Q: The target is a polymerase nucleotidyl transferase domain-containing protein from Cytophagales: MEATINPAIEPIVREFKTALQAMYGDRLREVILYGSYARGDYDDESDIDLMVVLSDEKVNTIGEVWKMGDLTTGLLFDYGKVISVLPVAASRFTTSYMPVYQNARREGIML

The starting antibody Fv, numbered sequentially along each chain, is: VH: QVQLVQSGAEVKKPGASVKVSCKAFGYTFLKTYIHWVRQAPGQGLEWVGWIKANTGETNYAQKFQGRVTMTRDTSISTAYMELSRLRSDDTAVYYCARSALGLTKLKIWGQGTMVTVSS VL: DIQMTQSPSSVSASVGDRVTIACRASESIREALNWYQQRPGKAPQLLIYAASILKSGVPSRFSGSGSGTDFTLTINSLQPEDFATYYCQQYYSSPLTFGGGTKLEIK

A: All structures and outcomes discussed here are computed predictions, not measurements.

Q: What do VH Y27I, VH K105I and VL Y49D together do to the strength of the complex?

A: They are predicted to weaken it greatly, so the starting design remains our reference. There, VH Y27 rests against target F77, VH K105 forms salt bridges with target E15 and D78, and VL Y49 touches E15 and hydrogen-bonds to target Y79. The variant has no reliable pose. Removing a positive charge and adding a negative one beside E15 may be costly.

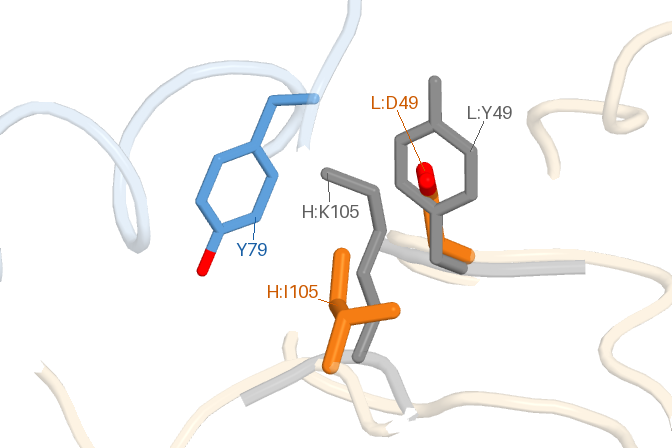
VH K105I and VL Y49D are shown with target Y79, the old binder laid onto the new pose, with old side chains gray, new ones orange and target residues blue. These views use one predicted model apiece and draw its polar contacts as dashes; some don't hold up in repeat predictions, and the text doesn't count them.

Q: Explain what VL I53V does to binding.

A: It is predicted to impair binding severely. VL I53 lies against target P11 and R14, and with valine the antibody cannot be placed with confidence. Only one methyl group is lost, suggesting that this patch needs a side chain with enough reach.

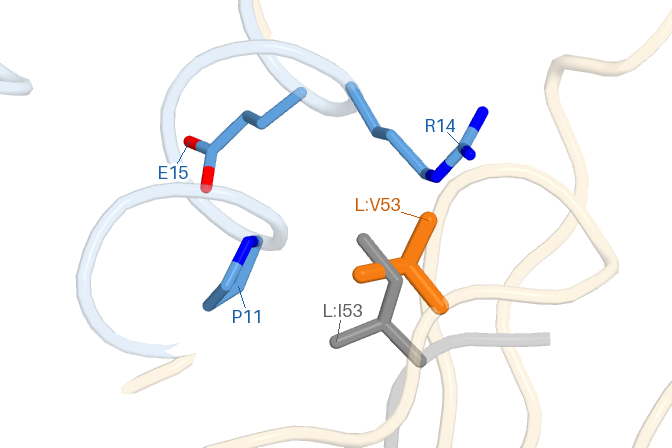
VL I53V is shown with target P11, R14 and E15.

Q: Is the variant with VH K52Y and VH A100N worth synthesizing if my goal is tighter binding?

A: No, it is expected to bind much worse, and its pose is uncertain. Tyrosine cannot reproduce the salt bridge from VH K52 to target D70, and asparagine may crowd the spot where VH A100 meets target G74 and F77. Either could be responsible.

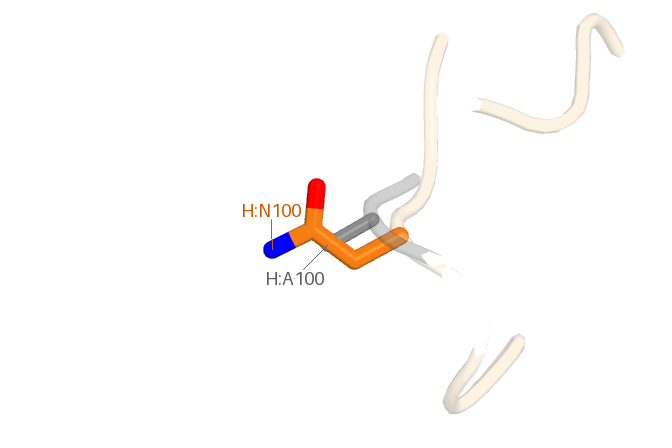
VH A100N is shown with the old binder laid onto the new pose and no target residue near enough to draw.

Q: Suppose VH T28D were introduced. What would happen to binding?

A: It is predicted to improve, and this design becomes the reference. Both threonine and aspartate only graze target F77, so direct contact does not explain the gain. Nearby VH K31 now meets target T73, which may reflect a better-seated CDR-H1 loop.

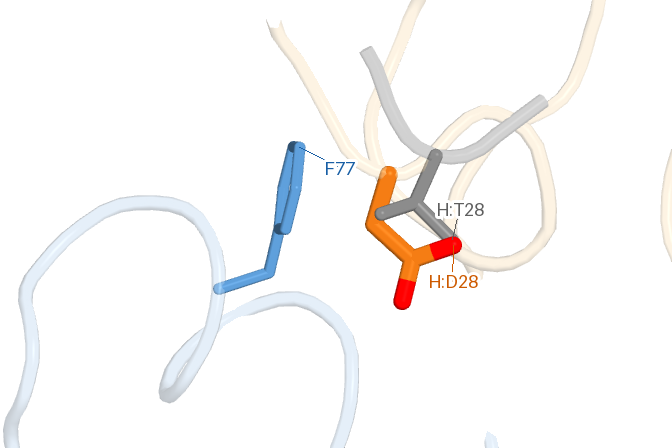
VH T28D is shown with target F77.

Q: Rate VH T32W with VL R30H and VL Y92Q as positive, negative or null for affinity.

A: Strongly negative, by prediction. In the reference, VH T32 touches target F77, VL R30 touches target Q21, and VL Y92 covers Q21 and A22. No dependable pose remains. Tryptophan could be too bulky and glutamine gives up an aromatic face, but their effects cannot be separated.

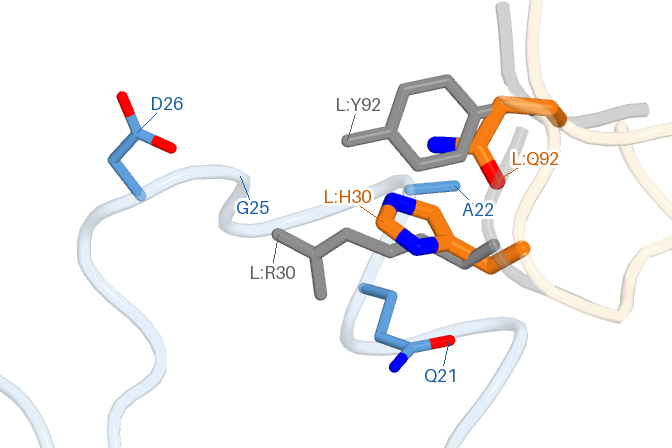
VL Y92Q and VL R30H are shown with target Q21, A22, G25 and D26.

Q: What do VH D28R and VH A100S do to the strength of the complex?

A: They weaken the modelled complex considerably. Arginine loses the aspartate's glancing contact with target F77. Serine stays against target G74 and gains a hydrogen bond to target D78, but leaves F77. VH T32 and VH R98 also leave F77, and VH K31 leaves target T73. The new bond apparently cannot repay the lost packing.

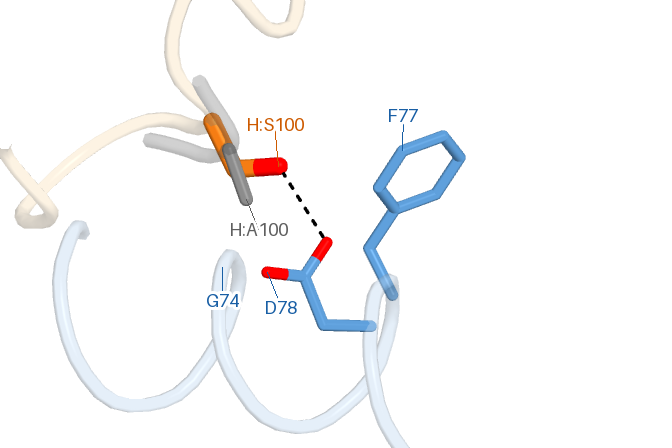
VH A100S is shown with target G74, F77 and D78.

Q: Explain what VL I53V does to binding now that the reference carries VH T28D.

A: It again impairs predicted binding severely. This time valine keeps the contacts with target P11 and R14, and VH K105 gains a hydrogen bond to target Y79. The contacts do not explain the drop, though valine may bury less surface.

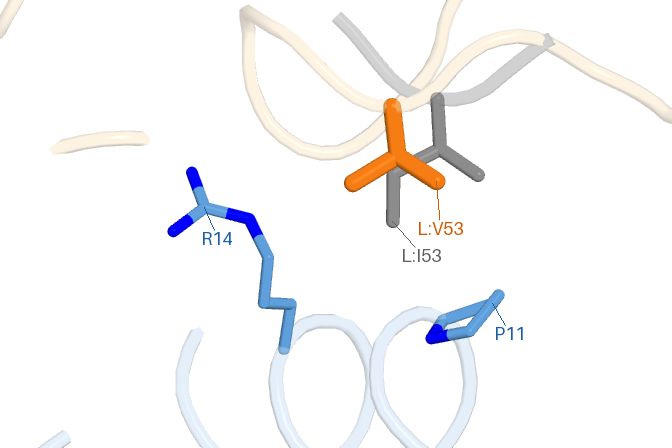
VL I53V is shown with target P11 and R14.

Q: Is the variant with VH K52R and VL I53G worth making for tighter binding?

A: No, its computed binding is far worse, with no trustworthy pose. Arginine keeps the charge that pairs VH K52 with target D70, although its shape differs. Glycine removes the side chain facing target P11 and R14. The valine results make glycine a plausible cause, without clearing arginine.

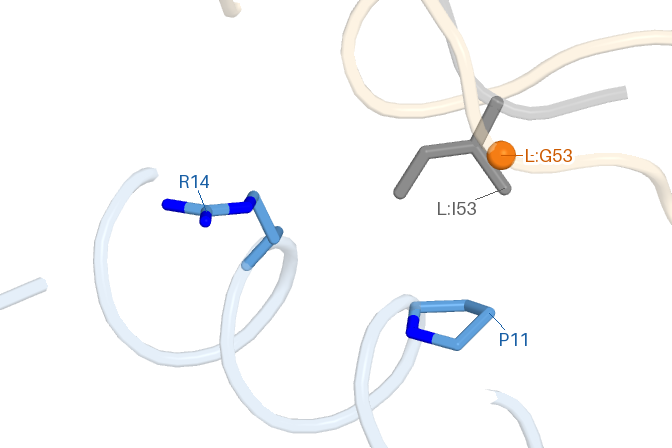
VL I53G is shown with target P11 and R14.

Q: Suppose VH A100H and VH L101W were introduced. What would happen?

A: Binding is expected to weaken sharply. In the reference, these CDR-H3 neighbors sit against a target helix, alanine at G74 and F77 and leucine at D70. Two larger rings may not fit there, but the variant's placement is too uncertain to confirm that.

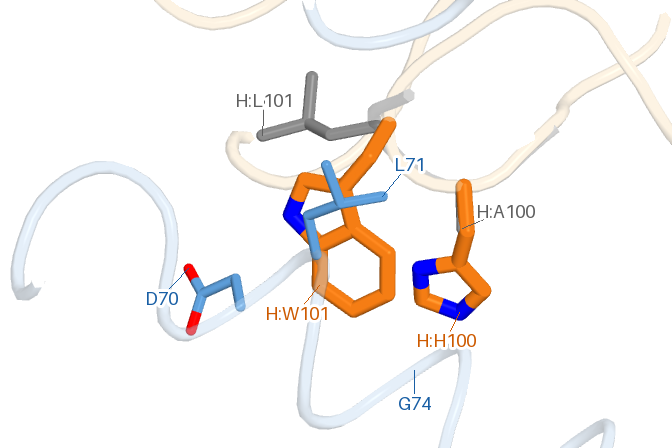
VH L101W and VH A100H are shown with target D70, L71 and G74, the old binder laid onto the new pose.

Q: How would you rate VH K52H, VH A100W and VH K105N together for affinity?

A: Strongly negative in the prediction, which yields no convincing pose. Histidine and asparagine are poor replacements for lysines that pair with target D70, E15 and D78. Tryptophan also adds bulk where alanine approaches target G74. Lost charge and crowding could both contribute.

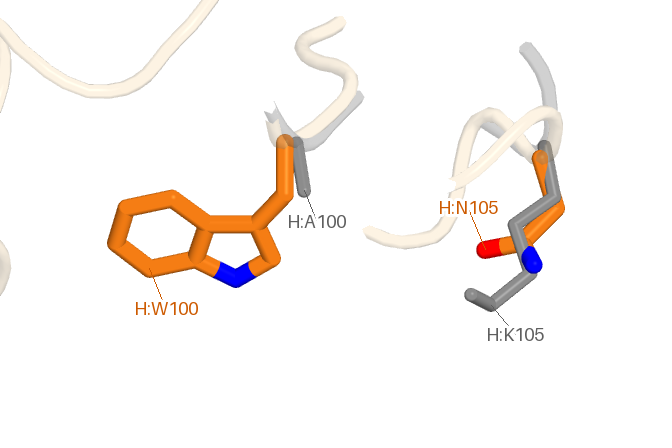
VH A100W and VH K105N are shown with the old binder laid onto the new pose and no target residue within drawing range.

Q: What does VH K105V alone do to the strength of the complex?

A: It is predicted to weaken it greatly, leaving the pose unresolved. This CDR-H3 lysine lies along target E15 and pairs with both E15 and D78. Valine is short and uncharged, so the likely cause is losing that link between two target helices.

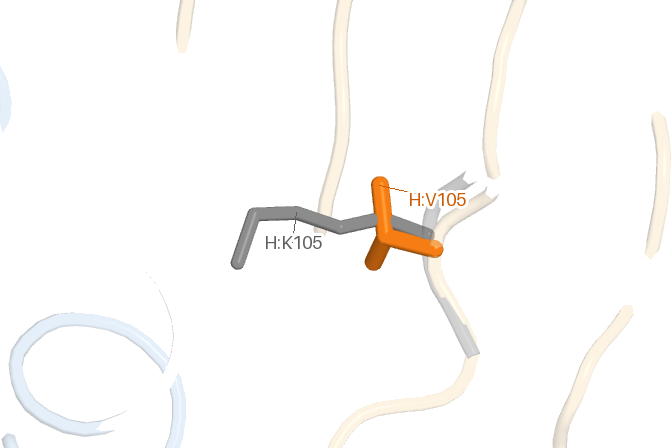
VH K105V is shown with the old binder laid onto the new pose and no target residue close enough to appear.

Q: Explain what VL R30Y and VL Y91A do to binding.

A: They enhance predicted binding, and both join the reference. Tyrosine takes over the arginine's contact with target Q21, perhaps offering it a flatter surface. Alanine gives up the contact with target T18, and VL Y92 leaves Q21. These losses do not account for the gain, and neither substitution can be credited alone.

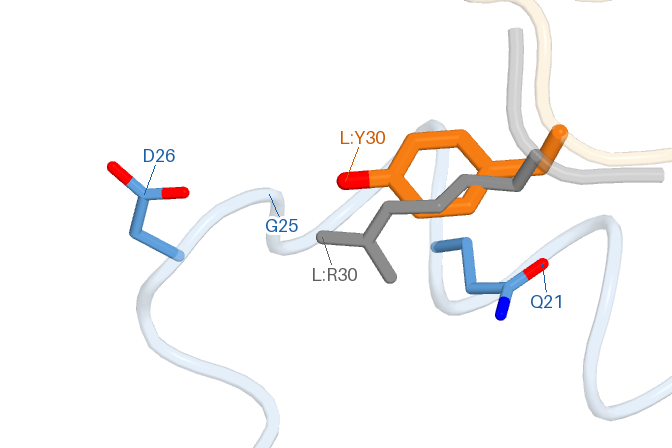
VL R30Y is shown with target Q21, G25 and D26.

Q: Is a design with VH Y27R, VH K105R and VH K107Y worth synthesizing?

A: No, it is predicted to bind far worse. VH R105 preserves the salt bridges to target E15 and D78, but VH Y107 only brushes D78, where lysine forms a salt bridge. VH R27 loses target F77, and VH K31 loses target T73. Keeping the charge at VH 105 seems insufficient when these other contacts go.

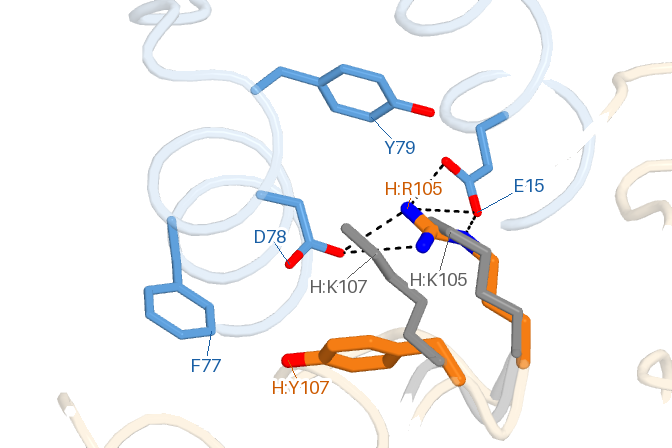
VH K105R and VH K107Y are shown with target E15, F77, D78 and Y79.

Q: Suppose VH T32R, VL Y30F and VL Y49I were introduced. How would binding respond?

A: It would weaken markedly, according to the prediction. VL F30 still meets target Q21, which VL Y92 regains. In the framework, VL I49 touches target E15 but lacks the hydroxyl that bonds to target Y79. VH R32 only skims target F77, VH Y27 and VH R98 lose it, and VH K31 loses target T73. The missing bond and looser CDR-H1 packing may both matter.

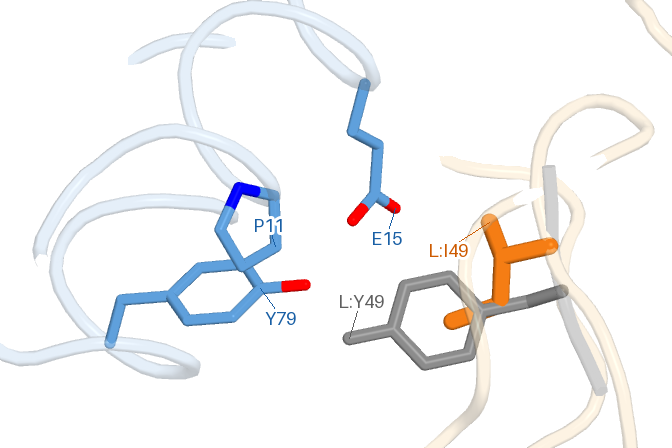
VL Y49I is shown with target P11, E15 and Y79.

Q: Rate VH Y33K, VH R98Y and VL I53Y as positive, negative or null for affinity.

A: Positive, as modelled, and all three enter the reference. VL Y53 keeps the contacts with target P11 and R14, and an aromatic ring may suit proline and arginine. VH K33 loses a marginal contact with target D70, and VH Y98 touches target F77 less than arginine does. VL S52 loses its hydrogen bond to R14, while VH K105 gains one to target Y79 and VH K107 settles against target D78. Each substitution's share is unknown.

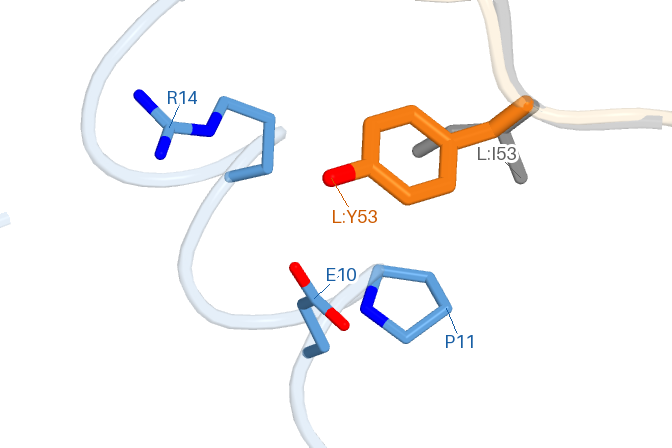
VL I53Y is shown with target E10, P11 and R14.

Q: Which design ranks best overall?

A: The one carrying VH T28D, Y33K and R98Y with VL R30Y, I53Y and Y91A. It has a confidently modelled interface and is predicted to bind far better than the start: VH: QVQLVQSGAEVKKPGASVKVSCKAFGYDFLKTKIHWVRQAPGQGLEWVGWIKANTGETNYAQKFQGRVTMTRDTSISTAYMELSRLRSDDTAVYYCAYSALGLTKLKIWGQGTMVTVSS VL: DIQMTQSPSSVSASVGDRVTIACRASESIYEALNWYQQRPGKAPQLLIYAASYLKSGVPSRFSGSGSGTDFTLTINSLQPEDFATYYCQQAYSSPLTFGGGTKLEIK

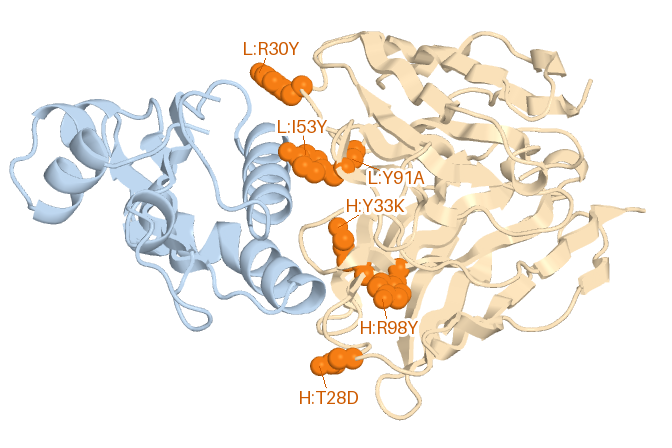
The whole final complex is shown with the target pale blue, the binder pale orange and side chains that differ from the start as orange spheres.

Q: What does this target want from a binder?

A: The predictions favor positive side chains facing its acidic helices: VH K105 at target E15 and D78, VH K107 at D78, and VH K52 at D70. They also favor a sizeable hydrophobic or aromatic residue at VL 53, over target P11 and R14. Single substitutions support VH K105, bulk at VL 53 and aspartate at VH 28; the other evidence comes from combinations or contacts alone.

Around these, the favored design sets VH Y27, K31 and T32 against target F77, a small VH A100 against target G74, VH L101 against target D70, and VH L103 against target L71 and L75. VL Y49 bonds to target Y79, while VL Y30 and Y92 cover target Q21. The predictions argue against shrinking VL 53 or neutralizing VH K105 and, less conclusively, against enlarging VH A100, replacing VH K52 or K107, or loosening the packing around target F77.